Mutating a minibinder against a Cupriavidus protein

The target is a carboxypeptidase regulatory-like domain-containing protein from Cupriavidus.

Target sequence: MPASWIRRVMLLALPVTVLNLASADNLTLPELPDMRESTGIVYISGGIGTEEVDRMRELAPIFNVRIRFQQESTGASLSDVKVVVLNERNERLLRLETEGPLLYMKMPPGKYLLAMAYQDTVKKQFITVRRAARSMTFTFPEHGI

Starting binder sequence: MLKYKIITFKNLEELEKYKKSPAFKALLERFSKKSSLSPIVISEDDDGYLFYRFGEGRFILFPWSDETKKWYMLSLDRDKDE

Computed backbone of the complex, before any changes:
């Protein structure tokens, strides 16, 4: 019998490790707001509706930078905030527009500049990112009110 | 289509055992085949930063959470035809 028959028979066997992967797949979270990676920063933005909020809450422990955007006058949730992350060399690491009031990032420890824009208002914040998570809230005015 | 998975580990010993397991080796091989790329391994210090990158939209990371005091695996598998 050629060696190819033996390999084919062996490939049909289900190892215990396949069953372990099936158990791990049962822990797969539902479809979430788009999760992306740029320059070693993993990020997710969302929080529109209770389902997205609940999913992001479950993921929150993984992310060491957690940001909420809200309206200055009412505290209402804001979306479509333009965010740029710069390193100490003023190099752009990340550019995004938020897809809800929440932005969660897993960032390497270090010093960064967050530049955030909503309508005609720009805010800049120097941050020191550590292993421990930090939560921040940024507020923006609503024009024409 | 975007798919991601999260696995929680009781301690560092369980994480290191998983990283040596046939299951993890199969995952690495599957991601490498799907991307047609060898992984770029990015190793950070004890902060559990991104370890394995398979081009755009596919990665495996082993983050530590100071909040929960647990290690995790986070994997992202973005299928380019979905």
């Amino acid at each position: 019998m050629p060696a190819s028959w033996i390999r084919r028979v062996m490939l049909l066997a289900l190892p215990v490790t396949v069953l372990n992967l099936a158990s791990a797949d049962n822990l797969t979270l539902p479809e979430l707001p788009d999760m992306r990676e740029s320059t070693g920063i993993v990020y997710i933005s969302g929080g529109i509706g209770t389902e997205e909020v609940d999913r992001m809450r479950e993921l929150a422990p993984i992310f060491n930078v957690r940001i909420r955007f809200q309206q200055e006058s009412t505290g209402a949730s804001l979306s479509d905030v333009k965010v740029v992350v710069l390193n100490e060399r003023n190099e752009r690491l990340l550019r995004l527009e938020t897809e809800g009031p929440l932005l969660y990032m897993k960032m390497p420890p270090g010093k960064y500049l967050l530049a955030m824009a909503y309508q005609d208002t720009v805010k800049k914040q120097f941050i020191t990112v550590r292993r421990a998570a930090r939560s921040m809230t940024f507020t923006f005015p609503e024009h024409g009110i | 289509m975007l798919k991601y998975k999260i696995i929680t580990f009781k301690n560092l010993e369980e994480l290191e055992k998983y990283k040596k397991s046939p299951a993890f080796k199969a995952l690495l091989e599957r991601f490498s085949k799907k991307s047609s790329l060898s992984p770029i391994v990015i190793s950070e210090d004890d902060d559990g930063y991104l370890f394995y990158r398979f081009g755009e939209g596919r990665f495996i990371l082993f983050p530590w959470s100071d909040e929960t005091k647990k290690w995790y695996m986070l994997s992202l598998d973005r299928d380019k035809d979905e």

Nothing here is measured in a lab: every structure and every effect on binding is a computed prediction.

Step 1. Binder I40, on strand 2, has no steady target contact, while L76, on strand 5, rests against target M35. Would I40E+L76V likely compromise the binder's hold?

Result: Unlikely; the predicted hold tightens, and both mutations are kept. E40 makes no steady contact either, and V76 still meets M35. The pose shifts, bringing binder F59 against target R36. That resettling may help, but neither mutation can be credited alone.

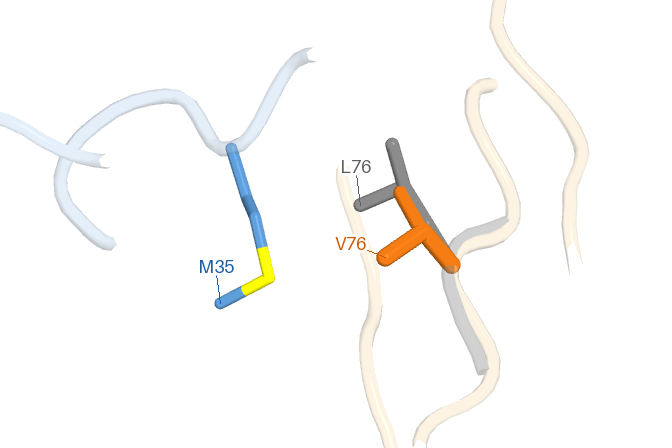
L76V beside target M35, with the old side chain gray, the new one orange and target residues blue. Dashes in these pictures mark polar contacts in a single prediction; the text goes by what most predictions agree on, which may be fewer bonds.

Step 2. Binder E14, in helix 1, grazes target N20. Loop residue R78 forms a salt bridge with target D34 and a hydrogen bond to the M35 backbone, near the like-charged R36. Does E14Y+R78K bind more tightly than the best design so far?

Result: No, less tightly in the model. Y14 lies against target L14 in a shifted pose, and K78 has no steady partner. Either mutation could be responsible.

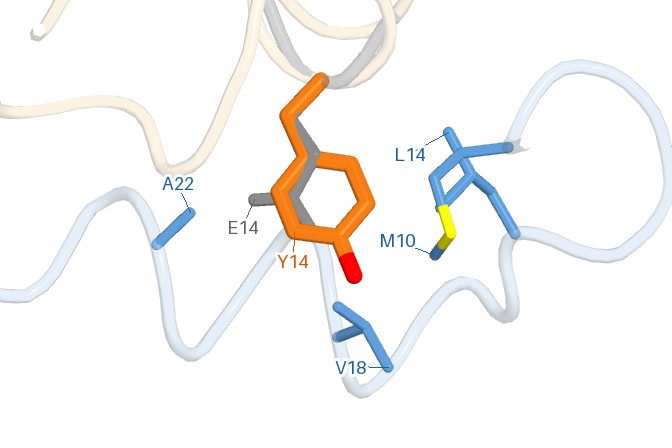
E14Y with target M10, L14, V18 and A22.

Step 3. Binder F51, on strand 3, contacts target E37 and V42. S65, on strand 4, touches target P61 and hydrogen-bonds to its backbone. What does F51Y+S65D do to affinity?

Result: It lowers predicted affinity sharply. Y51 hydrogen-bonds to E37 but leaves V42, and D65 trades the backbone bond for a salt bridge with target R66. Binder D66, T68 and V76 also lose contacts. The new polar pairings apparently cannot replace the original fit.

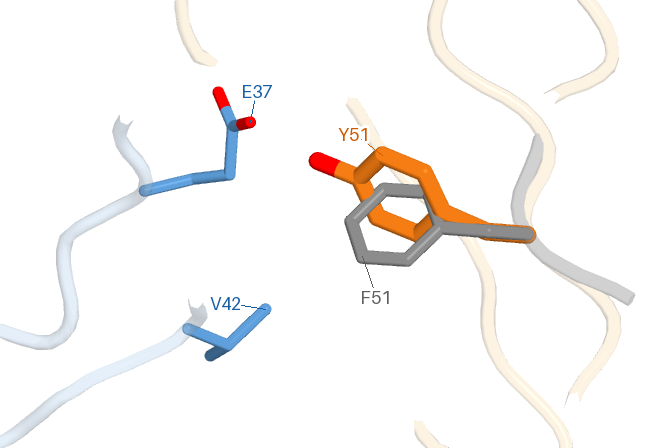
F51Y with target E37 and V42.

Step 4. Binder T8, on strand 1, brushes target D25, and R53, on strand 3, forms a salt bridge with target E37. What happens to binding with T8L+R53Y?

Result: Predicted binding decreases. L8 only skims target V18 and L19, and Y53 has no steady contact. Losing the charge pair is a plausible cause, though two residues change at once.

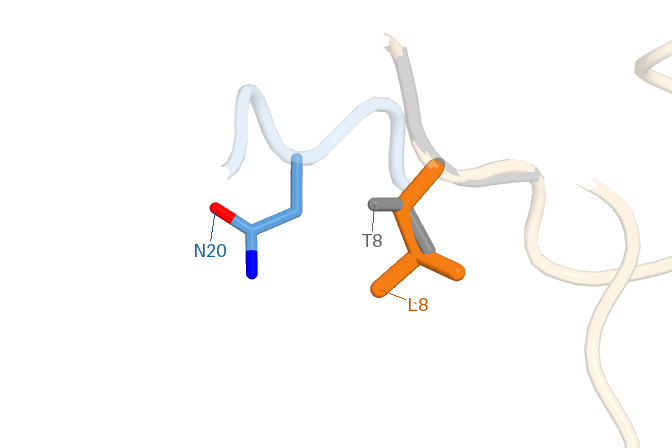
T8L near target N20.

Step 5. Binder F59, on strand 4, lies across target R36, E37 and V42. Does F59W weaken or strengthen binding?

Result: It weakens binding in the prediction. W59 keeps E37 and V42 but exchanges R36 for M35 as the pose moves. The larger ring probably fits this stretch of target strand less well.

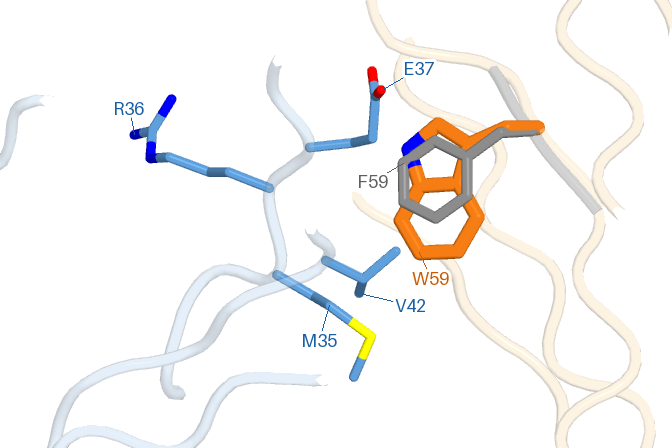
F59W with target M35, R36, E37 and V42.

Step 6. Binder R53 pairs with target E37, and L74, on strand 5, touches target M35 and I62. After R53M+L74I, how well does the binder bind?

Result: Probably less well than before. M53 touches E37 but offers no charge, I74 loses M35, and binder Y72 comes off I62. Both the missing salt bridge and the thinner hydrophobic packing may matter.

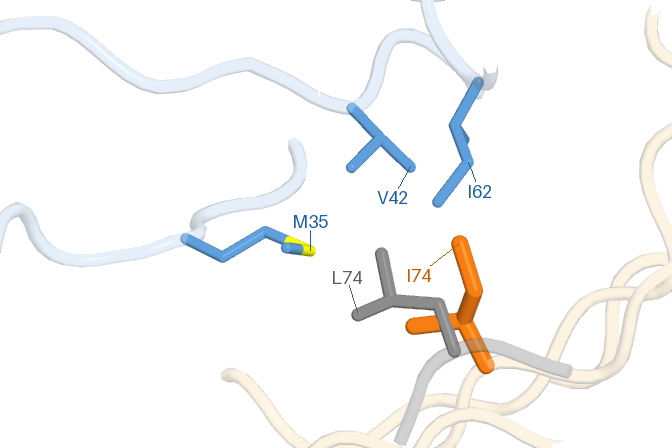
L74I with target M35, V42 and I62.

Step 7. Binder Y49, on strand 3, leans on target K106, and P63, on strand 4, contacts target I62 and K106. Would Y49E+P63A likely loosen the hold?

Result: Unlikely; the modelled hold tightens, and both mutations carry forward. E49 forms a salt bridge with K106 and lies against target R131. A63 makes only glancing contact, while binder L61 now reaches K106. An acid plausibly suits this basic patch, and alanine may leave it room, but their effects are not separated.

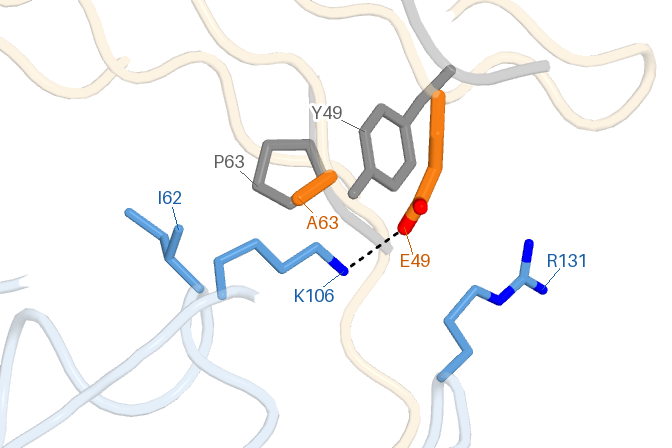
Y49E+P63A with target I62, K106 and R131.

Step 8. Binder D46 sits in a loop without a steady target partner. Does D46E bind more tightly than the best design so far?

Result: No, it is predicted to bind about as tightly and is not kept. E46 also finds no partner, so the extra length presumably has nothing to act on.

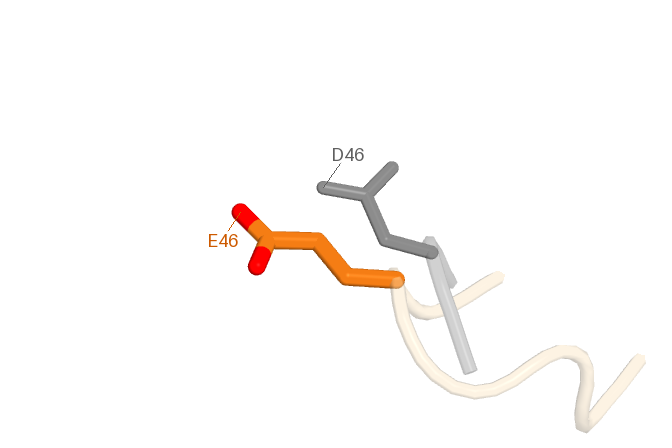
D46E, with no target residue close enough to draw.

Step 9. Binder R53 still holds its salt bridge with target E37. What does R53Q do to affinity?

Result: It lowers computed affinity. Q53 touches and hydrogen-bonds to E37, but the pose shifts and binder R78 loses its bond to the target M35 backbone. This lone mutation suggests that a neutral hydrogen bond cannot replace the charge pair, consistent with steps 4 and 6.

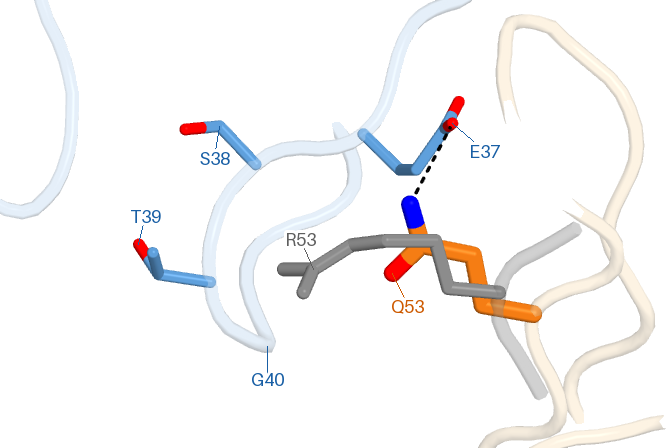
R53Q with target E37, S38, T39 and G40.

Step 10. Binder L2, in a loop, contacts target D34 and M35, while K5, on strand 1, skims target N26 and L27. What happens to binding with L2H+K5M?

Result: Predicted binding stays about level, and neither mutation is kept. H2 gives up M35 but hydrogen-bonds to D34, and M5 grazes target D25. Binder R78 again loses its backbone bond, so gains and losses may cancel.

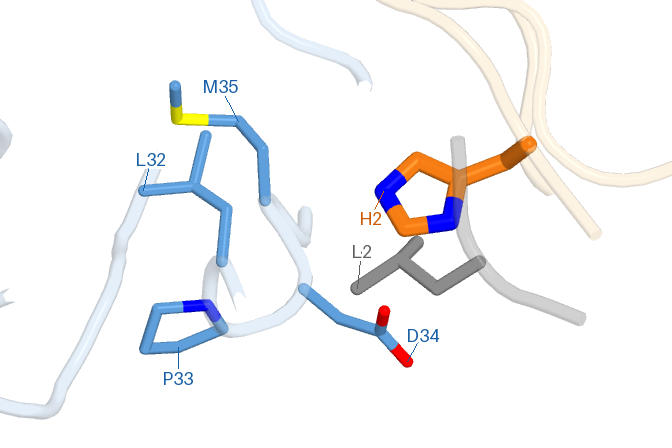
L2H with target L32, P33, D34 and M35.

Step 11. Binder L2 again starts against target D34 and M35. Does L2I weaken or strengthen binding?

Result: Neither; the prediction is steady and L2 stays. I2 touches only D34, suggesting that this position's contact with M35 adds little.

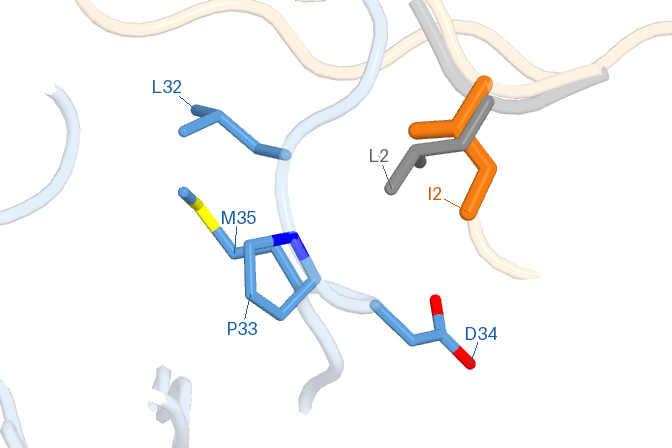
L2I with target L32, P33, D34 and M35.

Step 12. Binder loop residue K10 touches target L21, and R78 bonds to target D34 and the M35 backbone. After K10R+R78Q, how well does the binder bind?

Result: Probably about as well as before, and the pair is dropped. R10 has no steady contact, and Q78 merely rests on D34. The bonds made by R78 appear dispensable here.

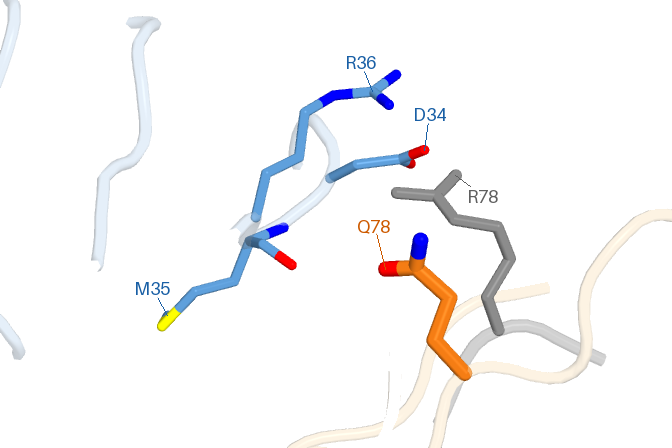
R78Q with target D34, M35 and R36.

Step 13. Binder I6, on strand 1, sits against target I62, while A63 brushes target I62 and K106. Would I6V+A63F likely compromise the hold?

Result: Yes, the predicted hold weakens greatly. V6 scarcely reaches I62, and F63 presses on I62 and K106. In the shifted pose, binder E49 swaps its salt bridge from K106 to target R131. The bulky ring may crowd this patch, though the shortened position 6 could contribute.

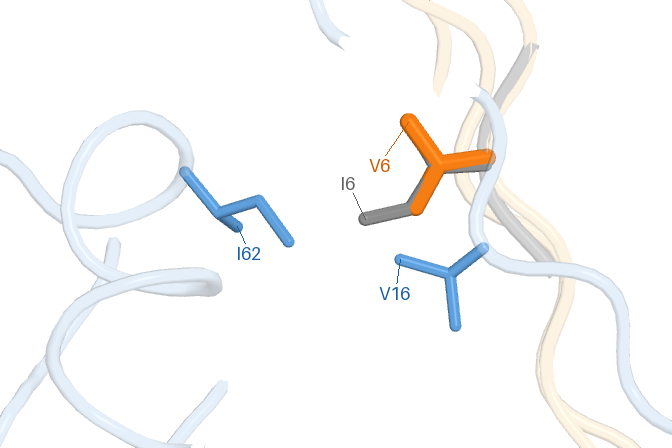
I6V with target V16 and I62.

Step 14. Binder E14 now touches target L21, and F59 covers target R36, E37 and V42. Does E14M+F59R bind more tightly than the best design so far?

Result: No, far less tightly in the model. M14 meets target L14, while R59 contacts only target M35. Binder E49, F51 and L61 lose packing too. Removing the ring probably undermines this patch, although E14M may share the blame.

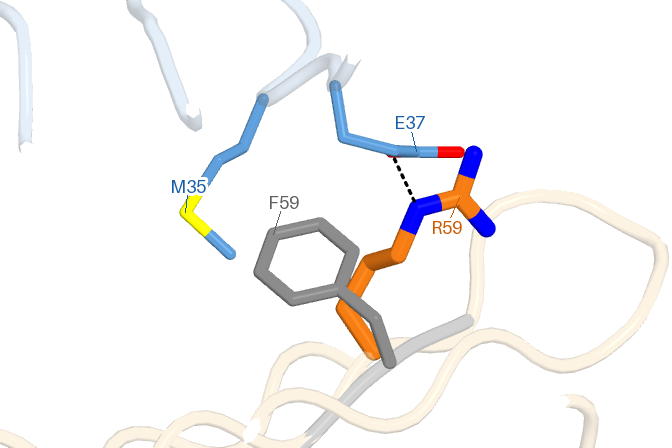
F59R with target M35 and E37.

Step 15. Binder R78 bonds to target D34 and the M35 backbone, with target R36 nearby. What does R78E do to affinity?

Result: It leaves predicted affinity about unchanged, and R78 stays. E78 loses both bonds and sits near the like-charged D34. Relief of repulsion from R36 might compensate. This tolerance makes the lost R78 bonds a doubtful explanation for step 2.

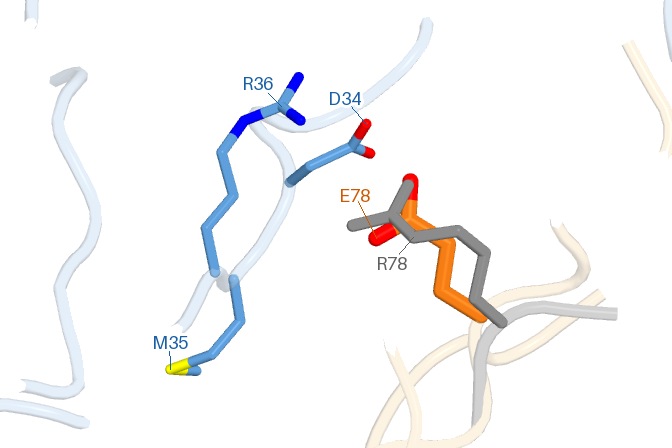
R78E with target D34, M35 and R36.

Step 16. Binder F51 rests on target E37, G40 and V42. What happens to binding with F51L?

Result: Predicted binding increases, and the mutation is kept. L51 touches the same three residues in a shifted pose. The contacts do not explain the gain, though a smaller nonpolar side chain may sit more comfortably.

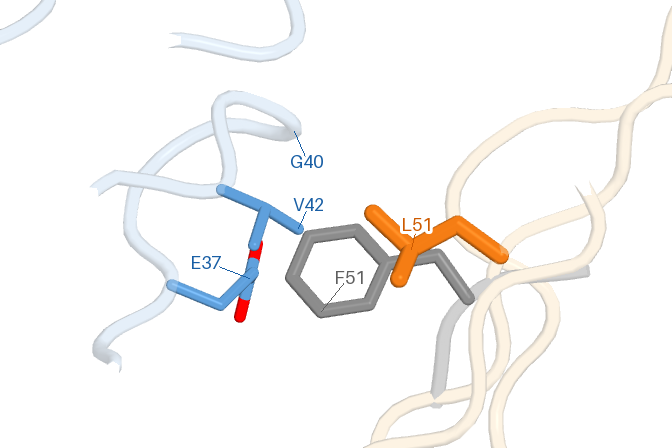
F51L with target E37, G40 and V42.

Step 17. Binder D46 has no steady partner, and loop residue E67 forms a salt bridge with target R66. Does D46E+E67D weaken or strengthen binding?

Result: Neither; modelled binding holds steady, and the pair is not kept. E46 remains free and D67 preserves the bridge, so either acid seems to serve.

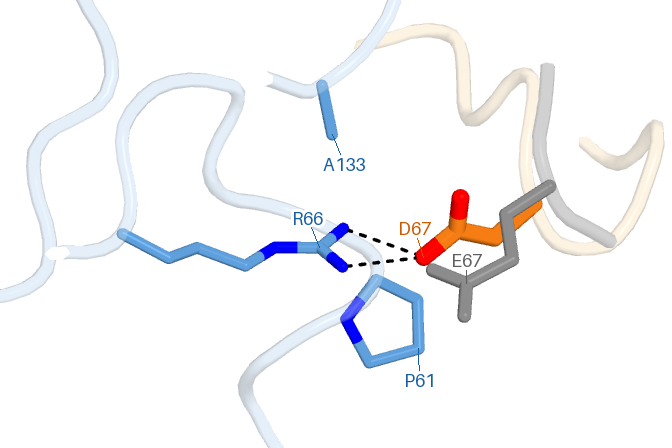
E67D with target P61, R66 and A133.

The best design overall comes from step 16 and carries I40E+Y49E+F51L+P63A+L76V. It is predicted to bind far better than the start, with a confidently modelled interface.

Final binder sequence: MLKYKIITFKNLEELEKYKKSPAFKALLERFSKKSSLSPEVISEDDDGELLYRFGEGRFILFAWSDETKKWYMLSVDRDKDE

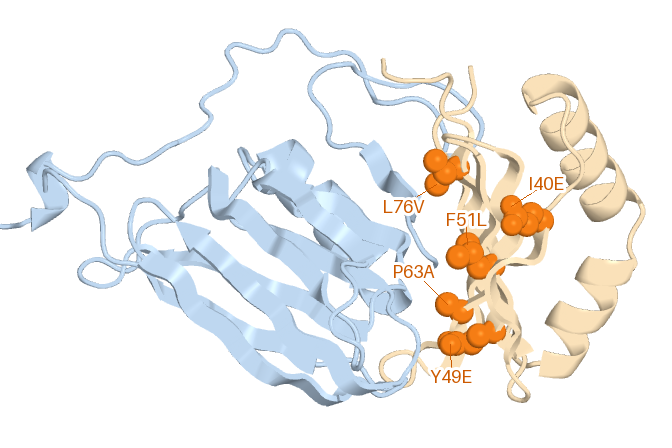
The final complex, with the target pale blue, the binder pale orange and the mutated side chains as orange spheres.

The predictions favor a nonpolar binder sheet with well-placed charges. Against target E37 and V42, they prefer leucine at binder position 51 and phenylalanine at 59. Binder Y4, I6, Y72, L74 and V76 cover target M35, L59 and I62, while S65 bonds to the target P61 backbone, though none of these is tested alone.

Among the charges, binder R53 opposite target E37 has the clearest support. Acids at binder 47, 49 and 67 face target R131, K106 and R66, and the favored design pairs E49 with a small residue at 63. Binder positions 2, 46 and 78 tolerate some change.

The predictions argue against neutralizing binder R53 or enlarging F59 to tryptophan. Less certainly, since each comes with a second mutation, they disfavor tyrosine at 51, arginine at 59, phenylalanine at 63 and aspartate at 65.